A tryptophan stands out at this site on the target, a bacterial ATP-binding protein. In the starting design, a three-helix minibinder, an arginine and a lysine from helix 1 both rest against it. Every structure here is a computed model, and whether a swap strengthens binding, weakens it or leaves it alone is likewise calculated, not measured.

Target sequence: MLYIITGLPFSGKSTFAKELVRRYGFERTSVDKMMNKRHLDAPNMTQKDWNLVYSEAYGELESLLKAGKTVVFDGGSLLKSERNTIKSIAEKYGVSWKLIYINTSIEEIAHRRKKNLVSQERDQLSDETMDKAFEMFEEPTPDENYITYDQSVNLDKWIDENIAVK

Starting binder: SDLEMQQHFLIMRAYKLLAYASKPGYSEVRDTLFDLAREAAKVARDDSVSAEEKREKYEEISEKVEEAVELYQELKEEEEQ

In silico complex, binder last:
Amino acid sequence: MLYIITGLPFSGKSTFAKELVRRYGFERTSVDKMMNKRHLDAPNMTQKDWNLVYSEAYGELESLLKAGKTVVFDGGSLLKSERNTIKSIAEKYGVSWKLIYINTSIEEIAHRRKKNLVSQERDQLSDETMDKAFEMFEEPTPDENYITYDQSVNLDKWIDENIAVK
Amino acid sequence: SDLEMQQHFLIMRAYKLLAYASKPGYSEVRDTLFDLAREAAKVARDDSVSAEEKREKYEEISEKVEEAVELYQELKEEEEQ
């Protein structure tokens, strides 16, 4: 099984992915994981470095799915084209996939951004960058086999009801 | 395909760099990276553009991303003194 995570910046995508790993021992792969292994950050990477870390993340995904593992792919899913590339890897091996749309409200995102100005847990984004991210975000469509988490339900309860437990 | 992966990696790189340019004083870098990501996505969706022409456009966009990264590093160096 492959879970693909999508949502706006500050929606809680990585926190959600890490919670699935903690609860069920699912495998997690991401571009950020590959960057961290190489001690790279985005400003110091060339296009060749980017191509390498993406290829490694997709290669790890492919290997884990071939091994029959359940995988959470955490990263870079604002665009349908990206989501299509990731799901086609699962389809190549006859692996079922599901898109999880972290549909956190604009109000809650604004609250998290305000809190982040104090905590500095993550890099802050300007209002202009957030507006451009909203413009770029392609909402999931019915053909993308998606389910929505919108923070209206307790996360533990939502996971129990919507994520297959094996 | 190699071309689909090339455009995808280019767009994601530009998008990831936006987080670093989200500070005051980095608006030129931020706006440039966003426009380049949009341009790459637009090229990818245009079925009237040949694969060879798409590759050329992605190379041009990649060069402009490198220039934006250079501007980011200059601004960061000035900020750090």

Each mutant is built on the baseline, the best design so far, and compared with it.

## Mutant 1: Leu18Arg

Leu18, in binder helix 1, only grazes target Thr129. With arginine there, the modelled interface deteriorates, and the starting design remains the baseline. The mutant cannot be placed reliably on the target, so its contacts are unknown. One possibility is that a charged side chain fits poorly in the space the leucine occupies.

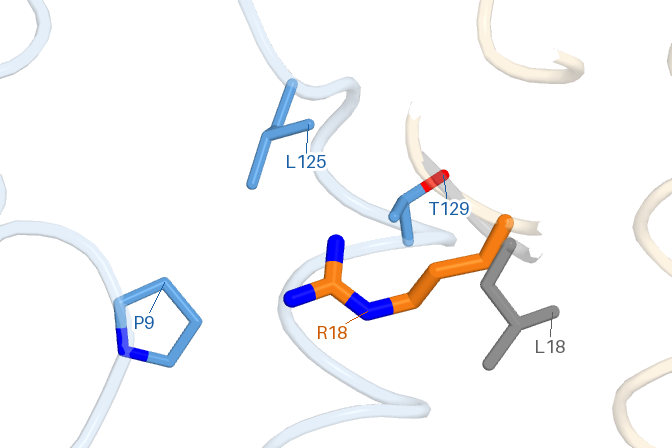
Leu18Arg, with the old side chain in gray, the new one in orange, and target Pro9, Leu125 and Thr129 in blue. Here and below, any dashes link polar atoms that lie close in one sampled model; only those that persist from model to model count as bonds in the text.

## Mutant 2: Glu66Ala + Val69Ala

Both swaps shorten side chains in binder helix 3, where Glu66 brushes target Thr46 and Gln47, and Val69 brushes target Pro43. The pair is disfavored by the calculation. No dependable complex emerges, and the two effects cannot be separated, but even light contacts may help to seat a helix.

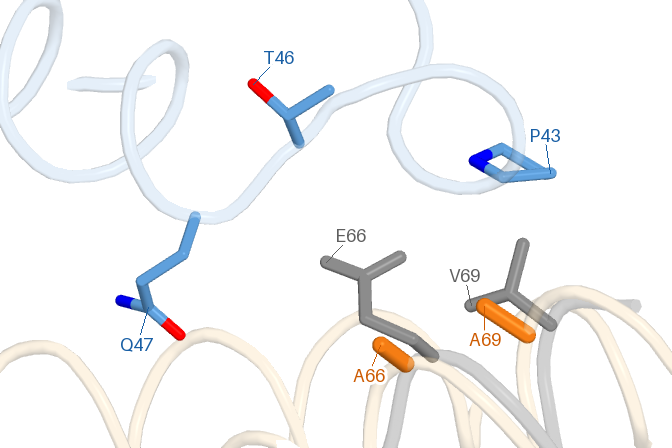
Glu66Ala + Val69Ala beside target Pro43, Thr46 and Gln47.

## Mutant 3: Ser22Asn + Ala41Met

Binder Ser22, in the loop after helix 1, lies against target Leu125 and hydrogen-bonds to Thr129. Ala41, in binder helix 2, has no consistent partner. The modelled interface improves greatly, and both swaps enter the baseline.

Asn22 keeps the serine's partners and adds hydrogen bonds to the target backbone at Gln124 and Ser126, while Met41 meets target Met136. Elsewhere, binder Phe9, Met12 and Tyr20 gain contacts, and binder Arg30 loses its salt bridge to target Glu128. An amide suits exposed backbone and methionine suits a nonpolar neighbor, so either swap, or both, could be responsible.

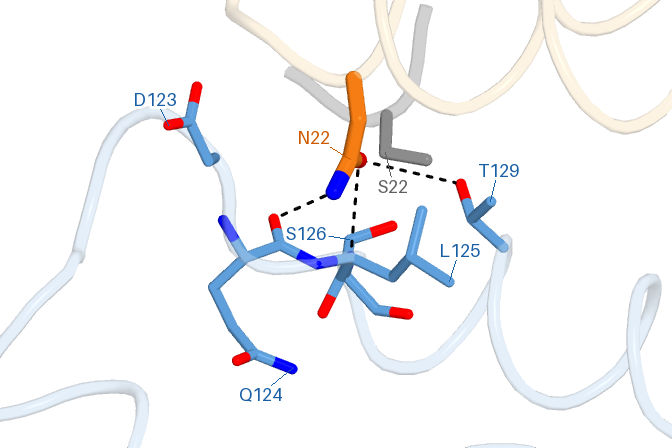
Ser22Asn with target Gln124, Leu125, Ser126 and Thr129.

## Mutant 4: Ile11Gln

Ile11, in binder helix 1, rests on target Leu79. Glutamine is strongly disfavored by the calculation, which finds no convincing bound arrangement. The likely cost is a polar amide set against a leucine side chain, which offers no hydrogen bonds to replace those made with water.

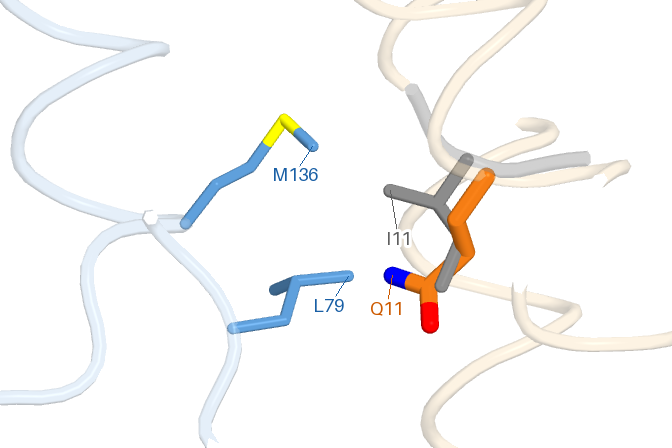
Ile11Gln near target Leu79 and Met136.

## Mutant 5: Leu17Tyr

Leu17, in binder helix 1, nestles against Ala42 and Pro43 of a target loop. On the swap to tyrosine, the modelled interface deteriorates sharply. The binder's position becomes uncertain, perhaps because the long, rigid ring and its hydroxyl cannot fit where leucine meets the loop.

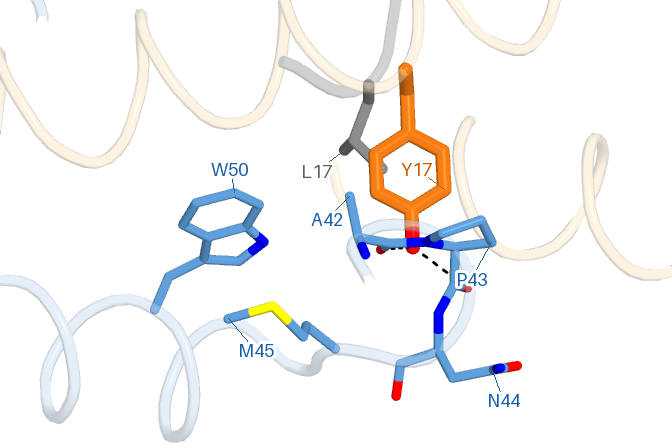
Leu17Tyr alongside target Ala42, Pro43, Met45 and Trp50.

## Mutant 6: Tyr15Phe + Arg45Ile

Tyr15, in binder helix 1, contacts target Leu78, Ala133 and Met136. Arg45, in binder helix 2, forms a salt bridge with target Glu138. The calculation heavily disfavors this mutant and yields no trustworthy complex. A hydroxyl and a positive charge disappear together, so either loss may matter.

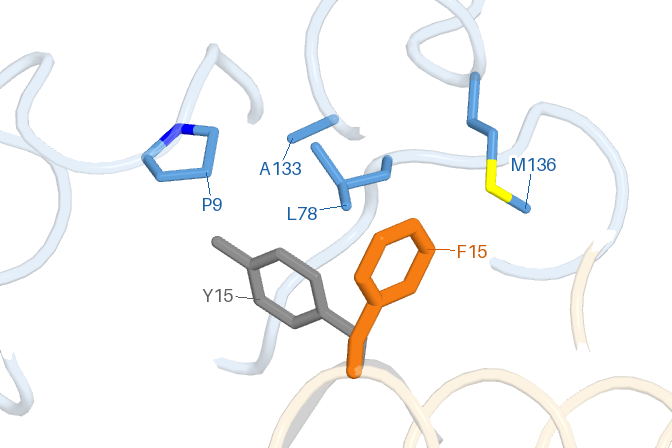
Tyr15Phe among target Pro9, Leu78, Ala133 and Met136.

## Mutant 7: Ser62Val

Ser62, in binder helix 3, just reaches target Gln47. Valine is favored by the calculation and joins the baseline.

Val62 now sits against target Gln47, as does binder Leu10. Binder Tyr58 gains a hydrogen bond to target Asn51, while binder Gln7 loses one to target Ser81. A compact nonpolar group probably fills a small gap beside the glutamine: even polar residues have methylene groups to pack against.

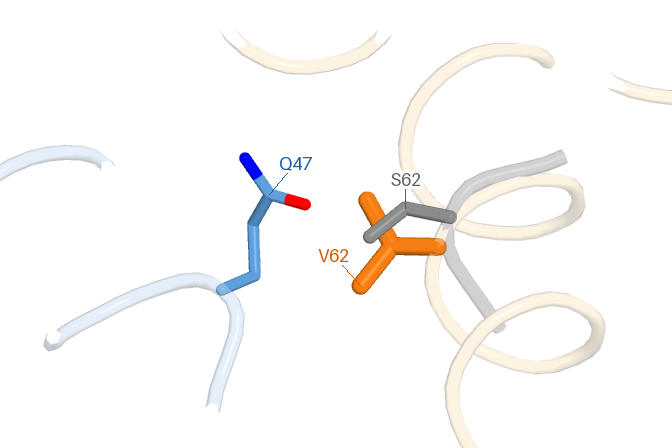
Ser62Val next to target Gln47.

## Mutant 8: Ile11Phe

Binder Ile11, the partner of target Leu79, now becomes aromatic. The modelled interface deteriorates markedly.

Phe11 reaches target Leu78, Leu79 and Met136, but contacts shift elsewhere. Binder His8 gains target Ser81 and binder Phe34 trades its packing on target Glu135 for Met136, while binder Leu10 and Tyr20 lose target Gln47 and Asp41, respectively. The ring may nudge the whole helix out of place, so a richer local contact need not mean a better fit.

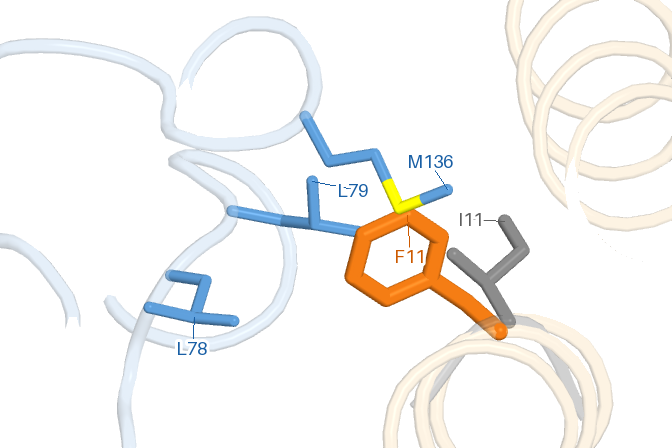
Ile11Phe with target Leu78, Leu79 and Met136.

## Mutant 9: His8Arg

His8, in binder helix 1, hydrogen-bonds to target Tyr58 and leans on target Glu82. With arginine, the modelled interface is essentially unchanged, and the baseline keeps histidine. Arg8 lies along target Leu79, Ser81 and Glu82 and hydrogen-bonds to Thr85, apparently an even exchange of polar contacts.

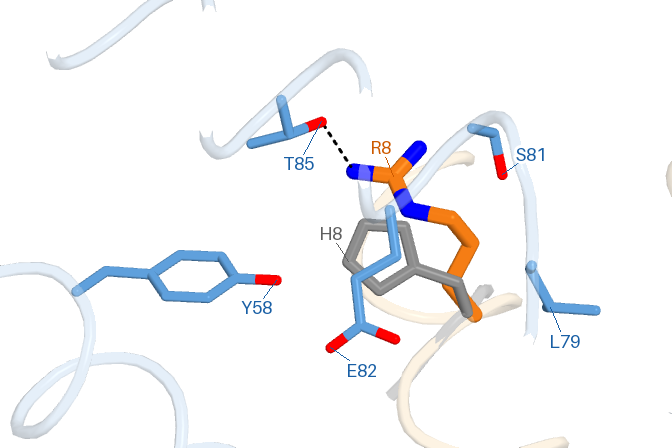
His8Arg amid target Tyr58, Ser81, Glu82 and Thr85.

## Mutant 10: Gln6Asn

Gln6, in binder helix 1, makes glancing contact with target Asn51. Shortening it by one methylene is strongly disfavored by the calculation.

Asn6 has no lasting target partner, and binder Phe9, Leu10 and Tyr58 lose their links to target Trp50, Gln47 and Asn51, respectively. The local contact hardly explains so large an effect. Asparagine's weaker preference for helices may contribute.

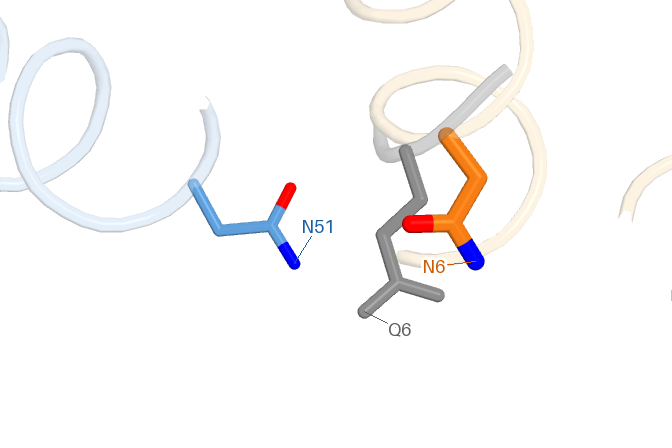
Gln6Asn beside target Asn51.

## Mutant 11: Lys23Val + Ala37Asp

Lys23, in the binder loop, skims target Leu125, and Ala37, in binder helix 2, abuts target Met136. The modelled interface deteriorates severely, leaving no well-defined complex. A carboxylate pressed against methionine is a plausible cause, although the loop swap may share the blame.

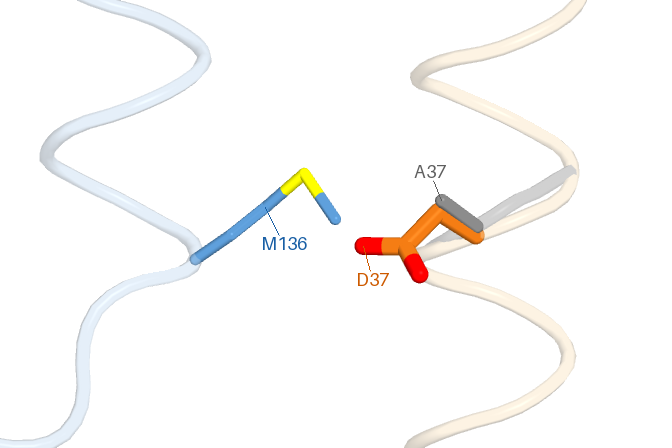
Ala37Asp near target Met136, with the mutant laid onto the earlier design's pose.

## Mutant 12: Tyr72Pro

Tyr72, in binder helix 3, lies against target Pro43. Proline is disfavored by a wide margin, and the calculation cannot settle on a placement. The swap removes an aromatic ring, a good partner for the target's proline, and probably also disrupts the helix, since proline lacks a backbone NH.

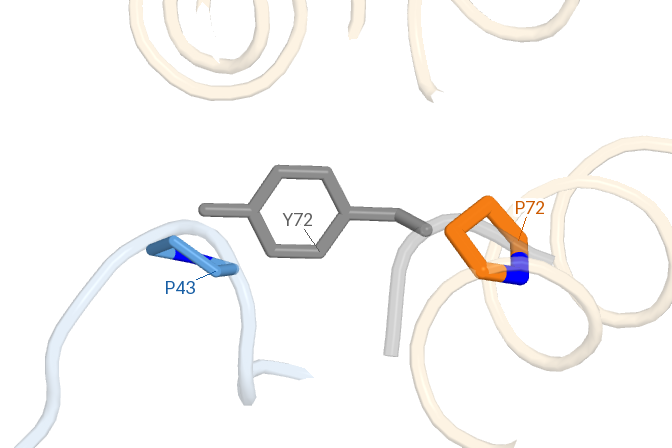
Tyr72Pro with target Pro43.

## Mutant 13: Val62Met

Binder Val62, resting on target Gln47, is exchanged for a longer, more flexible side chain. The modelled interface deteriorates greatly.

Met62 still touches that glutamine, but binder Leu10 no longer does, and binder Arg13 and Tyr58 lose target Thr46 and Asn51. New contacts from binder Gln7 and Phe34 evidently do not compensate. The gap seems to be valine-sized, with methionine crowding its neighbors away.

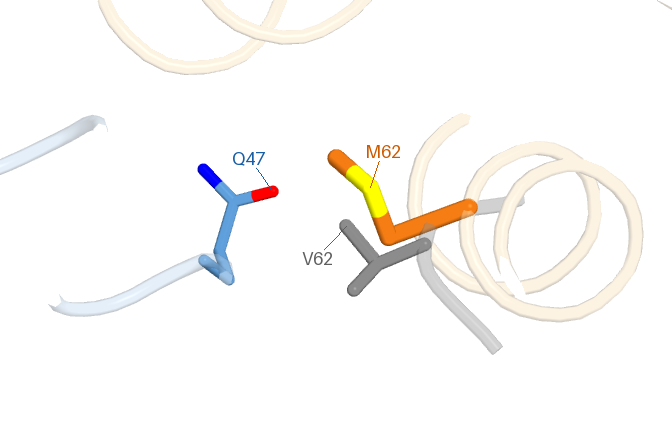
Val62Met beside target Gln47.

## Mutant 14: Arg13Asp + Glu66Val

Arg13, in binder helix 1, lies across target Thr46, Gln47 and Trp50, hydrogen-bonding to Gln47 and the Met45 backbone. Binder Glu66, in this baseline, hydrogen-bonds to the backbone of target Gln47. The calculation strongly disfavors the pair and gives no credible bound structure. Aspartate lacks arginine's reach and donor groups, and valine's side chain cannot hydrogen-bond, so either could undo this polar network.

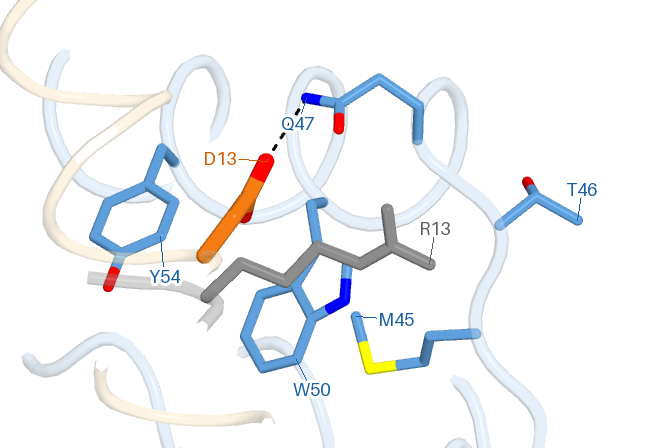
Arg13Asp among target Met45, Thr46, Gln47 and Trp50.

## Mutant 15: Tyr58His

The binder's own Tyr58, in helix 3, hydrogen-bonds to target Asn51. The modelled interface holds about level with histidine, and the baseline stays as it is. His58 makes no persistent target contact, which suggests that the tyrosine's hydrogen bond is worth little.

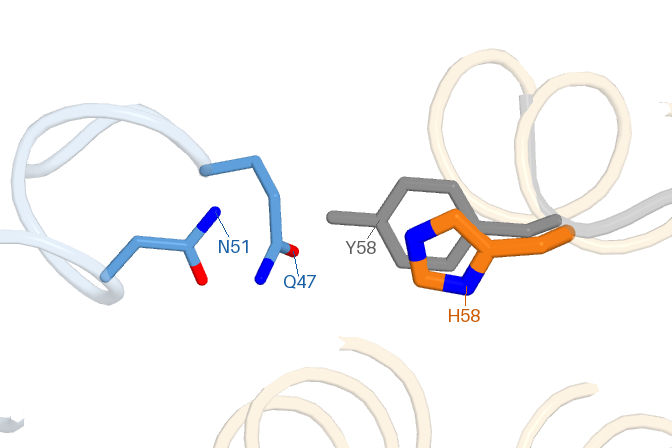
Tyr58His near target Gln47 and Asn51.

## Mutant 16: Glu66Leu

Binder Glu66, bonded to the backbone of target Gln47, is now swapped alone. The modelled interface deteriorates steeply, and the binding geometry is left unresolved. Leucine is similar in size but its side chain cannot accept a hydrogen bond, so the carboxylate is probably what counts.

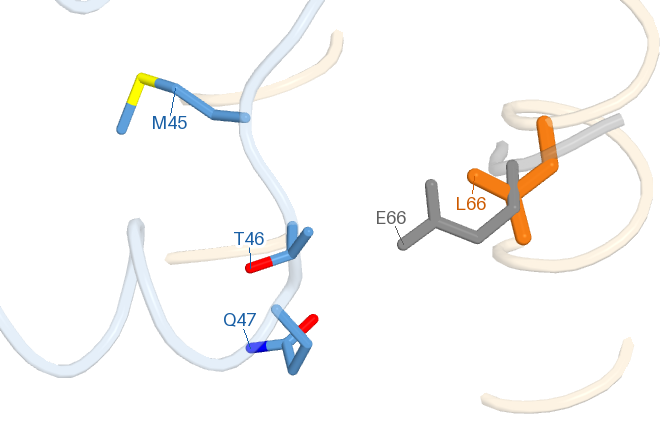
Glu66Leu with target Met45, Thr46 and Gln47.

## Mutant 17: Asn22Tyr

In the binder loop, Asn22 touches target Thr129 and hydrogen-bonds to it and to the Ser126 backbone. Tyrosine is disfavored by the calculation.

The ring contacts target Arg113, Ser126, Thr129 and Met130, and binder His8 and Phe34 gain contacts, but the asparagine's hydrogen bonds are gone. This spot appears to reward well-placed polar groups more than added surface.

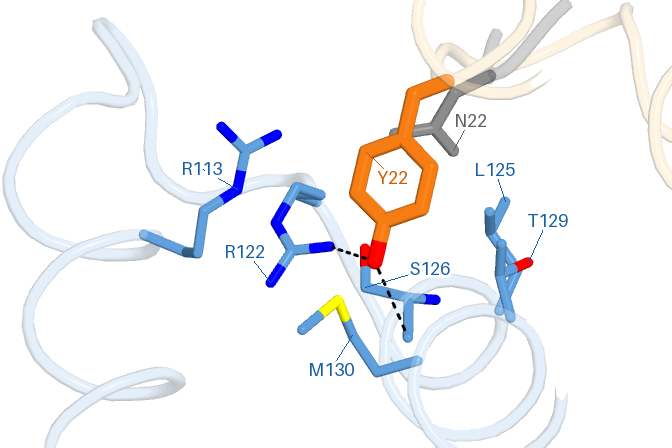
Asn22Tyr amid target Arg113, Ser126, Thr129 and Met130.

## Mutant 18: His8Gln

Binder His8, still hydrogen-bonded to target Tyr58 and resting on Glu82, becomes glutamine. The modelled interface improves, and the swap is kept.

Gln8 lies against target Ser81 and hydrogen-bonds to its backbone and to Thr85. Arginine also reaches that threonine, without benefit, so the difference may lie in the backbone bond or in the smaller, neutral side chain.

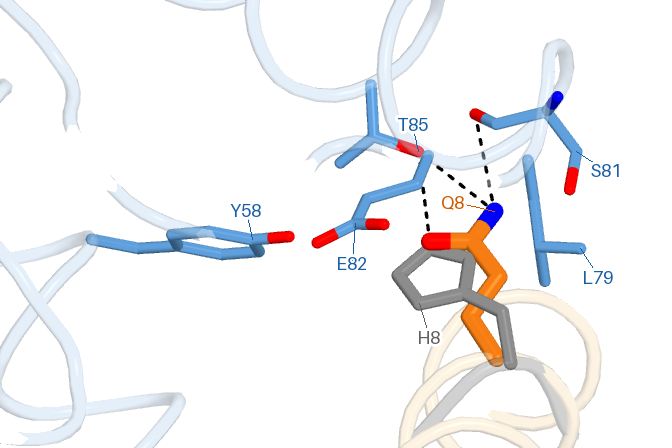
His8Gln with target Tyr58, Ser81, Glu82 and Thr85.

## The design and its target

The best design overall carries His8Gln + Ser22Asn + Ala41Met + Ser62Val, and the calculation strongly favors it over the start. Its interface is predicted with confidence, although Met41 no longer appears among the binder's steady contacts.

Final binder: SDLEMQQQFLIMRAYKLLAYANKPGYSEVRDTLFDLAREAMKVARDDSVSAEEKREKYEEIVEKVEEAVELYQELKEEEEQ

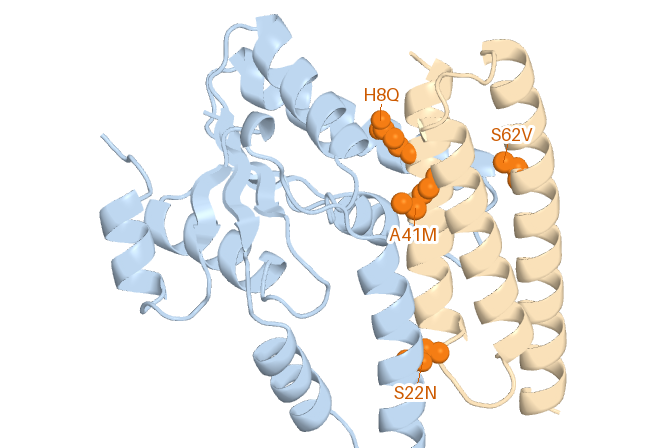
The whole final complex, with the target in pale blue, the binder in pale orange, and side chains that differ from the start as orange spheres.

The predictions favor a binder whose helix 1 carries the center of the interface with closely fitted nonpolar side chains. Binder Ile11 meets target Leu79 and binder Leu17 meets target Ala42 and Pro43, both best served, among the residues tried, by a medium aliphatic group. Binder Phe9 and Met12 cover target Tyr54, and binder Tyr15 covers target Leu78 and Met136. The long, basic Arg13 and Lys16 of the binder lie on target Trp50, while helix 2 arginines pair with target Glu128, Glu135 and Glu138. Apart from positions 11 and 17, these roles are not tested by single swaps.

Around that center, the predictions favor hydrogen-bonding groups that can reach the target backbone: amides at binder positions 8 and 22, and a carboxylate at 66. They also favor a compact valine at binder position 62, beside target Gln47, and are consistent with keeping binder Ala37 small and Tyr72 aromatic. They disfavor extra bulk at binder positions 11, 17, 22 and 62, glutamine at 11, arginine at 18, a shortened amide at 6, a nonpolar side chain at 66, and proline at 72.